Q: The target is a carrier domain-containing protein from an Anaerolineales bacterium: MSMQTVNMAQIQTTLLDVLSNLAPEKDLSLYESNTGIQEALDIDSFDYLNFLIELESLYGVAVPEADYDQLVTLDDVVDYLLDRL

The starting antibody Fv is: VH: QVQLVQSGAEVKKPGASVKVSCKASGYTFTRHDINWVRQAPGQGLEWIGWINAGSGSAKYNEKFKGRVTMTRDTSISTAYMELSRLRSDDTAVYYCATLLLGEGNLQQYWGQGTLVTVSS VL: DIQMTQSPSSLSASVGDRVTITCKASQNIYNGLAWFQQKPGKAPKALIYSASILQSGVPSRFSGSGSGTDFTLTISSLQPEDFATYYCQQLRSYPRTFGQGTKLEIK

Predicted structure:
């Protein structure tokens, strides 16, 4: 089976659901996917670490600490996953 | 070389306010948050809240909501926690802490603590 | 609020012993748990994030396990510098809450 059947829209929807659980007080319809996740959602570094760990669980894609600096915006995360799925 | 250096010990009377400072160095202050935690003598740890050092947005433990205000001054990389209407059971050591994520490490740093004593 | 209950509240052990400390959450916190060490008069020092991820610079004799509601900190061979109080903290929801602590003393 090919992981490549998962598309950008499906990943984005799933990630937005994850983010809504981390920041339930935020209106994610206002979130611009090319802006910083932590800044836009006012979540702390522990929340962001939990988000990154959940990505590994959801998609089976390893996200090593060395890559964390690449993962600032939702677009960054979607692209990262697509390259590895 | 990451450091969080807190202001000195304070003695206050009930009903007063205290403002504890936490000066950060060795990392990009505005890209991270500062958490505040306290510990009464002989007791465990209690989370007070955190502030986003970049945006200035804060979240507080509801136990302290209405009495606590967290602010920061980005020009001097310093966070502040002010607790008002002090009671004797606010006597504690107050700590600031930060988790550095994505600046080449995953590591938490703590200030040295600030003893606040509230007595009549 | 999510309550965190540590066991035991205190224990005595000898250098070289294997020690386990447990932490139980009142509801599912997944892997959102950190472990801290604190010595008298000092700030807490983080040991472990996300239940099992060791912070850089922490000796490999420390390890964490568990998920959901039941978590364990293990010290595989105690050293003299390990005598301290240990806290868990849940980081899944607000307010962040700590366990009551476990004091590890020299036997």
């Amino acid at each position: 089976m090919s992981m490549q059947t998962v598309n950008m829209a499906q990943i984005q929807t799933t990630l937005l659901d994850v983010l809504s659980n981390l920041a339930p007080e935020k209106d994610l319809s206002l979130y611009e996917s090319n802006t910083g996740i932590q800044e836009a959602l006012d979540i702390d570094s522990f929340d962001y670490l939990n988000f990154l760990i959940e990505l590994e669980s959801l998609y089976g894609v390893a996200v090593p600490e060395a890559d964390y600096d690449q993962l600032v915006t939702l677009d960054d995360v979607v692209d990262y996953l697509l390259d590895r799925l | 070389q990451v450091q969080l250096v807190q202001s000195g010990a304070e003695v206050k009377k009930p009903g007063a306010s205290v403002k504890v400072s936490c000066k950060a160095s060795g990392y990009t202050f505005t890209r991270h948050d500062i958490n505040w935690v306290r510990q009464a003598p002989g007791q465990g740890l209690e989370w007070i809240g955190w502030i986003n050092a970049g945006s200035g947005s804060a979240k507080y433990n509801e136990k302290f909501k209405g009495r606590v205000t967290m602010t920061r001054d980005t020009s001097i990389s310093t966070a502040y926690m002010e607790l008002s209407r002090l009671r004797s059971d606010d006597t504690a050591v107050y700590y600031c802490a930060t988790l550095l994520l994505g600046e080449g490490n995953l590591q938490q740093y703590w200030g040295q603590g600030t003893l606040v004593t509230v007595s009549s | 609020d999510i309550q965190m209950t540590q066991s035991p509240s205190s224990l005595s052990a000898s250098v070289g012993d294997r020690v386990t400390i447990t932490c139980k959450a009142s509801q599912n916190i997944y892997n959102g748990l950190a472990w801290f060490q604190q010595k008298p008069g000092k700030a807490p020092k983080a040991l472990i994030y996300s239940a099992s991820i060791l912070q850089s610079g922490v000796p490999s004799r420390f390890s964490g396990s568990g998920s959901g509601t039941d978590f364990t900190l293990t010290i595989s061979s105690l050293q003299p510098e390990d005598f301290a109080t240990y806290y868990c903290q849940q980081l899944r929801s607000y307010p962040r809450t700590f366990g009551q602590g476990t004091k590890l003393e020299i036997k």

How does it sit?

A: All structures and outcomes here are computed predictions, untested by experiment. Numbering runs sequentially along each chain, heavy (HC) and light (LC).

HC D33, W50, S55 and S57 meet the target's D42–S45 stretch. LC R96 forms salt bridges with target D44 and D47, and LC Y94 hydrogen-bonds to D47. HC L99, L101 and L106, with LC Y49 and L91, cover a hydrophobic patch around target F46 and L49.

Q: What does HC N52L do in CDR-H2?

A: It ranks better and becomes the best design so far. Asparagine grazes target Q38 and D42; leucine also brushes I43 and D44. HC W50 gains a hydrogen bond to D44, while HC S55 loses one to D42. Leucine may fit better beside the tryptophan, though its own contacts are faint.

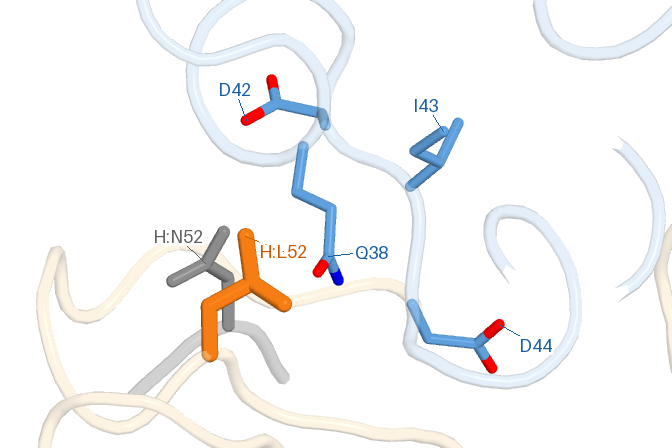
HC N52L near target Q38 and D42–D44, with the old side chain gray, the new orange and the target blue. Here and below, any dashes link polar atoms that lie close in one sampled model; only those that persist from model to model count as bonds in the text.

Q: What about HC W50N with HC L106F?

A: The pair is predicted to be harmless, but is not kept. Asparagine retains the hydrogen bond to target D44 while giving up tryptophan's packing on D42–D44. HC L52 now packs there, perhaps compensating. Phenylalanine, like leucine, rests on target L49 and E65.

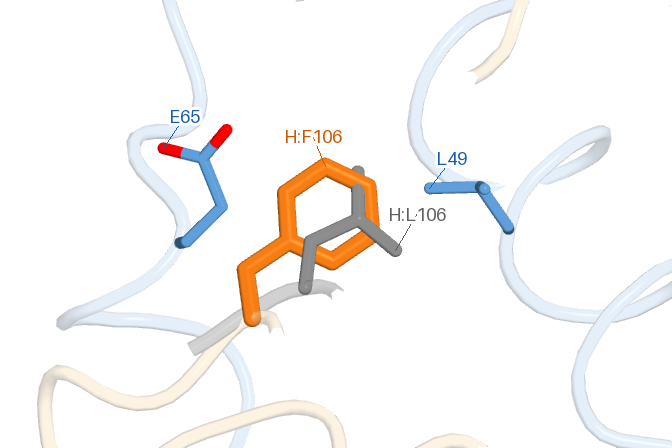
HC L106F beside target L49 and E65.

Q: And HC L101N in CDR-H3?

A: Predicted affinity hardly moves, so leucine stays. Packing on target Y48, L49 and Y68 gives way to contact with D69 and a hydrogen bond to E65's backbone. HC L106 picks up Y68, which may offset the loss.

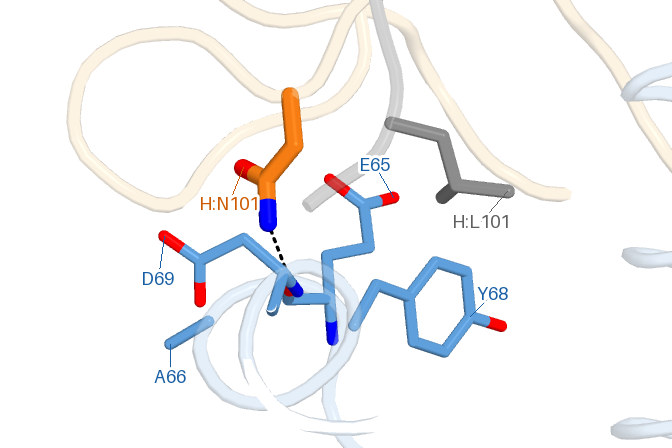
HC L101N near target E65, Y68 and D69, with the old binder overlaid on the new pose.

Q: How does HC D33L with LC L91I fare?

A: It ranks far worse, and no reliable pose emerges. The aspartate hydrogen-bonds to target S45's side chain and backbone, which a leucine side chain cannot do. Branched isoleucine might also disturb LC 91's packing on target F46, so either could be responsible.

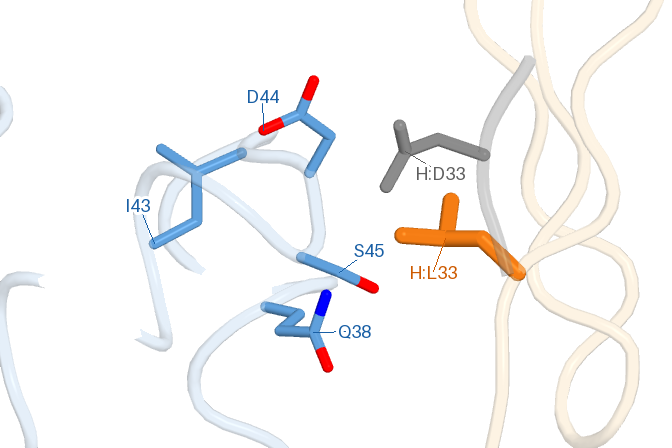
HC D33L near target D44 and S45.

Q: What follows from HC N35G and HC G102D?

A: Predicted affinity falls sharply. Position 35 loses its slight touch on target D44, and position 102 moves from near Y68 and D69 toward E65. The pose shifts, and HC W50 comes off target D42 and I43. Lost support at 35 or charge repulsion at 102 could contribute.

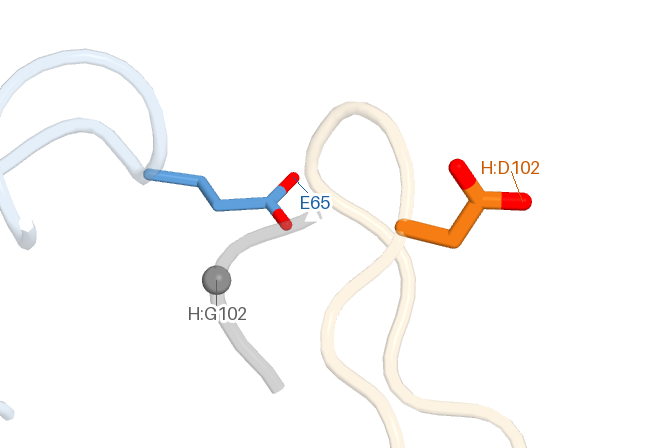
HC G102D near target E65, with the old binder overlaid on the new pose.

Q: Suppose HC L99H is paired with HC L101F.

A: That mutant is predicted to bind worse. Histidine keeps target F46 but loses S45; phenylalanine touches S45 and Y68 but leaves Y48 and L49. The rings seem to fit this patch less well than the leucines.

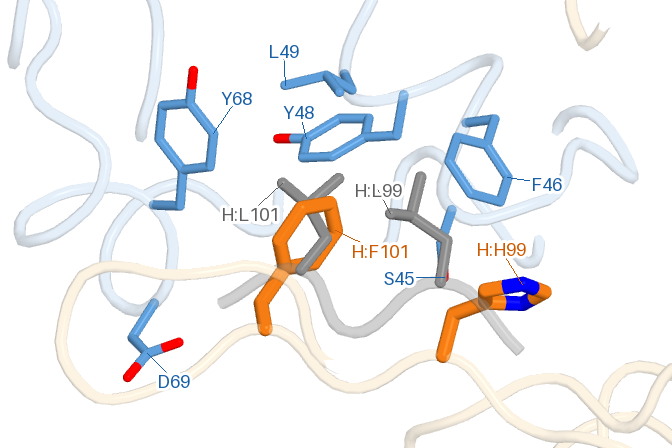
HC L99H and L101F around target S45, F46, L49 and Y68.

Q: And HC L99Y with LC R92L?

A: Together they are predicted to be harmful. Tyrosine also keeps target F46 without S45, and HC L106 loses target L49. LC 92 makes only glancing contacts either way, although removing its positive charge near an acidic surface may matter.

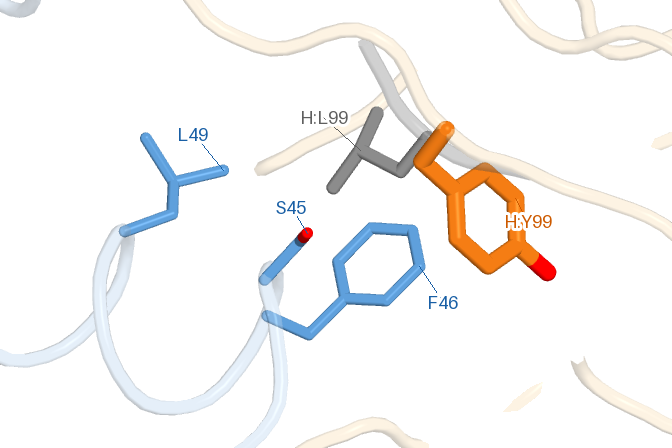
HC L99Y beside target S45, F46 and L49.

Q: What happens with HC N105G and LC I53K?

A: Predicted affinity rises, making this the best design so far. The CDR-L2 lysine preserves packing on the target's own I53 and adds a salt bridge to E56, as suits a long nonpolar chain with a charged tip. HC 105 only skims target E65 before and after, while LC Y49 trades F46 for E65. The bridge is a plausible cause, but neither substitution appears alone.

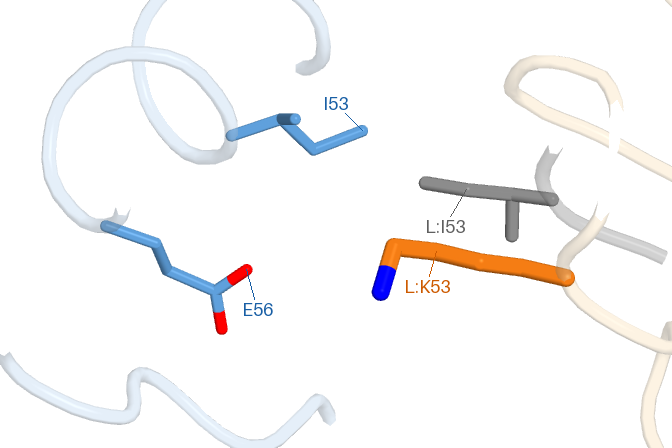
LC I53K beside target I53 and E56.

Q: What does HC Q108I do?

A: It ranks worse. Glutamine only grazes target F46, and isoleucine makes no steady contact. HC W50 loses its hydrogen bond to target D44 and HC L99 its packing on S45, suggesting an indirect effect.

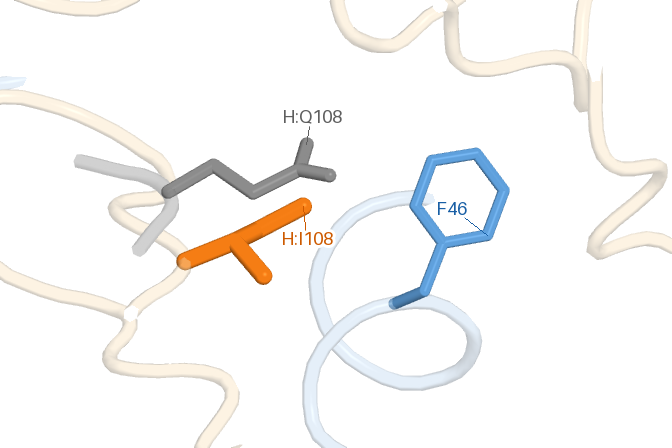
HC Q108I near target F46.

Q: How about HC S57E with HC L99R?

A: This mutant is predicted to bind worse. Glutamate presses a negative charge against target D42. Arginine gains a salt bridge to D44 but abandons leucine's contacts with S45 and F46. The bridge apparently cannot cover these costs.

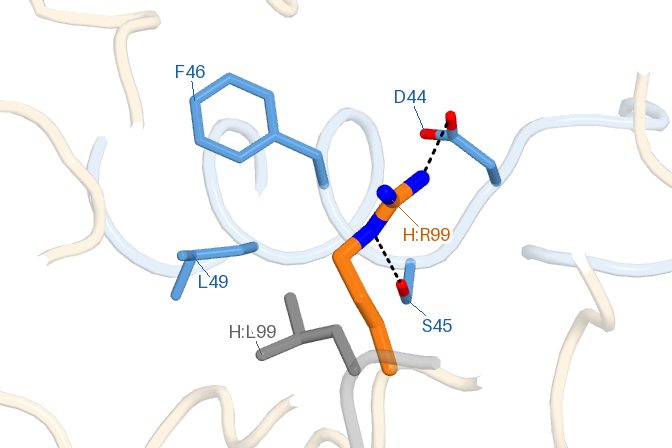
HC L99R among target D44, S45, F46 and L49.

Q: And HC S57G with HC G102D?

A: Predicted affinity falls. Position 57 still just brushes target D42, while the aspartate lies near E65 and D69, where repulsion is plausible. LC K53 also loses target I53 and E56.

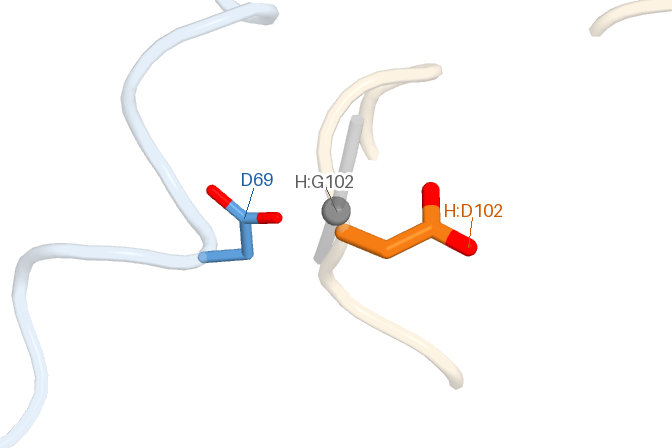
HC G102D near target D69.

Q: What comes of HC S55Y with HC G102I?

A: The mutant ranks far worse. Tyrosine swaps a faint touch on target D42 for packing on E39, and isoleucine merely grazes E65 and Y68. LC K53 again loses both partners. CDR-H3 may need glycine's flexibility, but the contacts do not fully explain so large a drop.

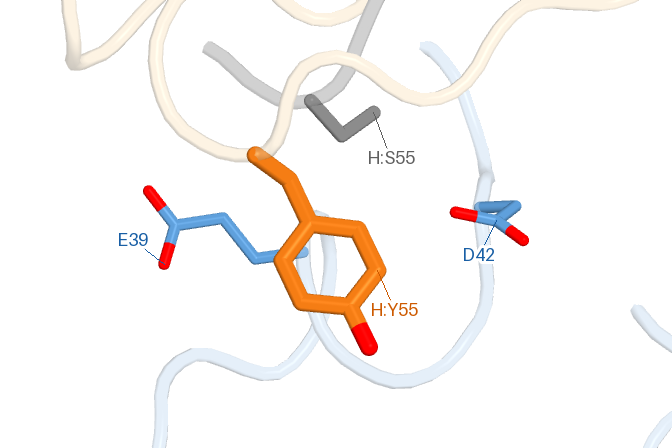
HC S55Y beside target E39 and D42.

Q: What about LC Y94K in CDR-L3?

A: It is predicted to be harmful. Tyrosine's packing and hydrogen bond with target D47 become salt bridges to D44 and D47. LC R96 already pairs with both, so another cation may add little. The bonds from HC W50 to target D44 and LC K53 to E56 also disappear.

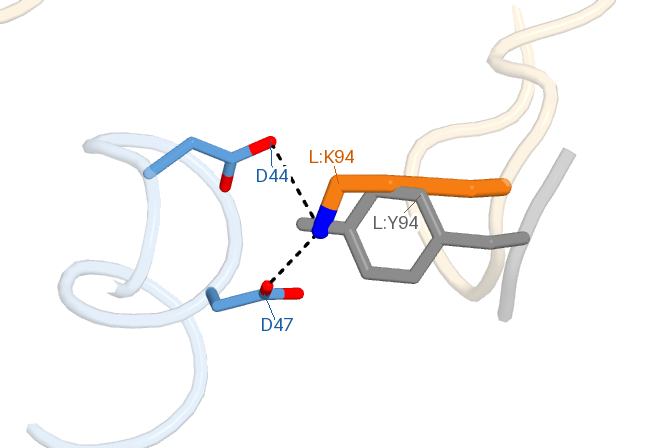
LC Y94K beside target D44 and D47.

Q: And HC L101I with HC E103K?

A: The pair ranks worse. Isoleucine keeps target Y68 but loses Y48 and L49, while lysine stays peripheral near A66 and D69, forming no salt bridge. Lost packing may contribute, though asparagine at 101 sheds those contacts without penalty.

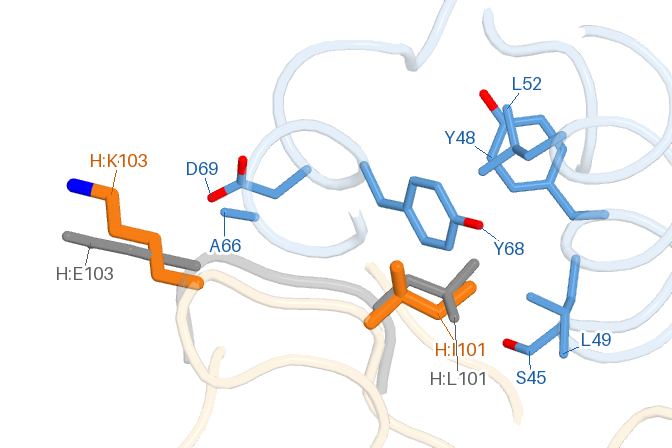
HC L101I and E103K near target Y48, L49, Y68 and D69.

Q: How do HC S55R and LC S50K fare?

A: Predicted affinity drops. Both serines have only faint contacts. Arginine bonds to target D42 and E39's backbone but approaches positively charged K26; lysine hydrogen-bonds to target N50 and packs on I53. Repulsion, plus lost packing at LC Y49 and Y94, may outweigh these gains.

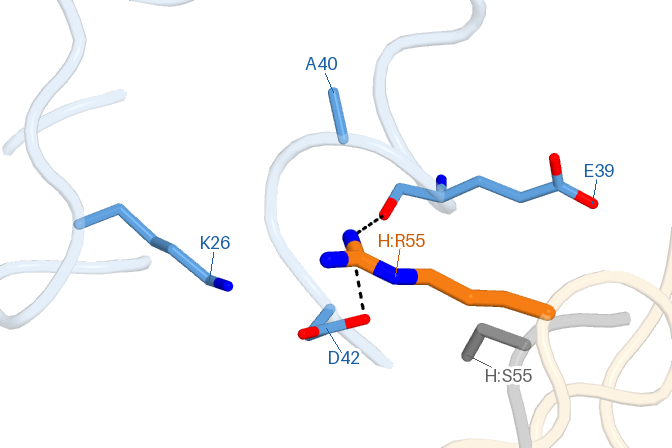
HC S55R near target K26, E39 and D42.

Q: What about HC L99Q with HC L106F?

A: This mutant is predicted to bind worse. Glutamine keeps target F46 and the backbone hydrogen bond to S45, but stops packing on S45. Phenylalanine retains L49 and moves from E65 toward S45 and F46. L106F is tolerated alongside W50N, which points tentatively to position 99.

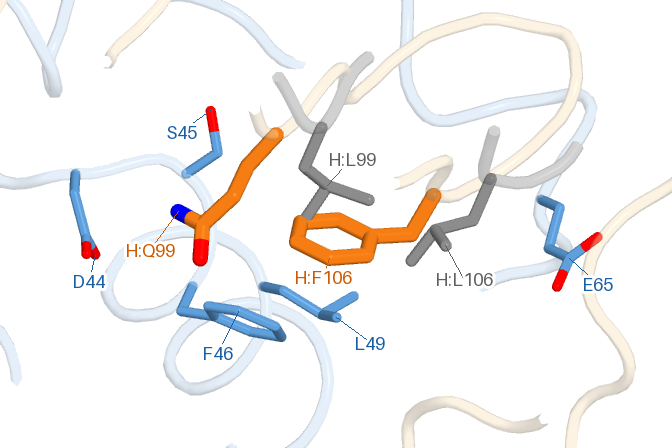
HC L99Q and L106F near target S45, F46, L49 and E65.

Q: And LC Y49F with LC L91Y?

A: The pair is predicted to be helpful and is kept. At framework position 49, phenylalanine gives up target E65 and packs on F46 as well as L49. Tyrosine at 91 extends packing from F46 to L49 and N50, retaining the backbone hydrogen bond to N50. HC N35 also gains a hydrogen bond to target D44. The two rings probably cover the hydrophobic patch more fully, though their contributions cannot be separated.

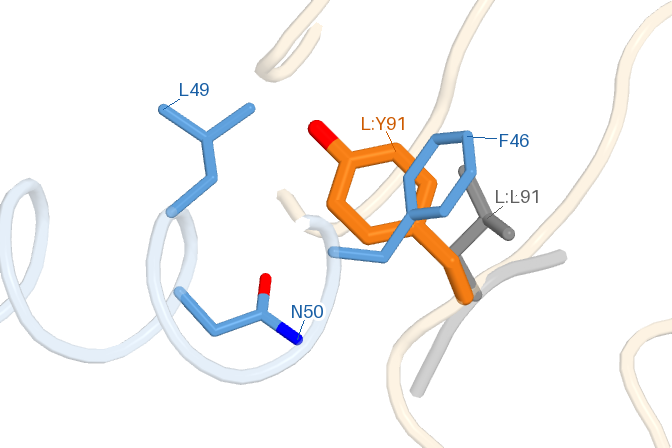
LC L91Y against target F46, L49 and N50.

Q: Which design is best overall?

A: The one combining HC N52L and N105G with LC Y49F, I53K and L91Y. It ranks far better than the start and has a confidently predicted interface: VH: QVQLVQSGAEVKKPGASVKVSCKASGYTFTRHDINWVRQAPGQGLEWIGWILAGSGSAKYNEKFKGRVTMTRDTSISTAYMELSRLRSDDTAVYYCATLLLGEGGLQQYWGQGTLVTVSS VL: DIQMTQSPSSLSASVGDRVTITCKASQNIYNGLAWFQQKPGKAPKALIFSASKLQSGVPSRFSGSGSGTDFTLTISSLQPEDFATYYCQQYRSYPRTFGQGTKLEIK

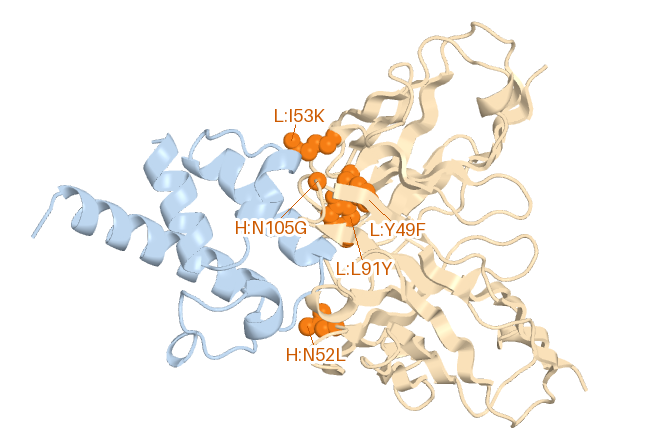
The final complex, with the target pale blue, the binder pale orange and changed side chains as orange spheres.

Q: What does this target want from a binder?

A: The predictions favor hydrophobic cover over target F46 and L49: aromatics at LC 49 and 91, with leucines at HC 99, 101 and 106. Every mutant replacing HC L99 ranks worse, though each carries a second substitution; HC 101 and 106 allow some variation.

Around target D42–D47, they favor hydrogen bonds from HC D33, N35 and S57 and LC Y94, salt bridges from LC R96, and packing from HC W50 and L52. Lysine at LC 53 suits target I53 and E56.

They disfavor mutants that replace HC G102 or Q108, enlarge HC S55, or add acids beside the target's acids. Even on this acidic surface, a new salt bridge is not favored when it displaces existing packing.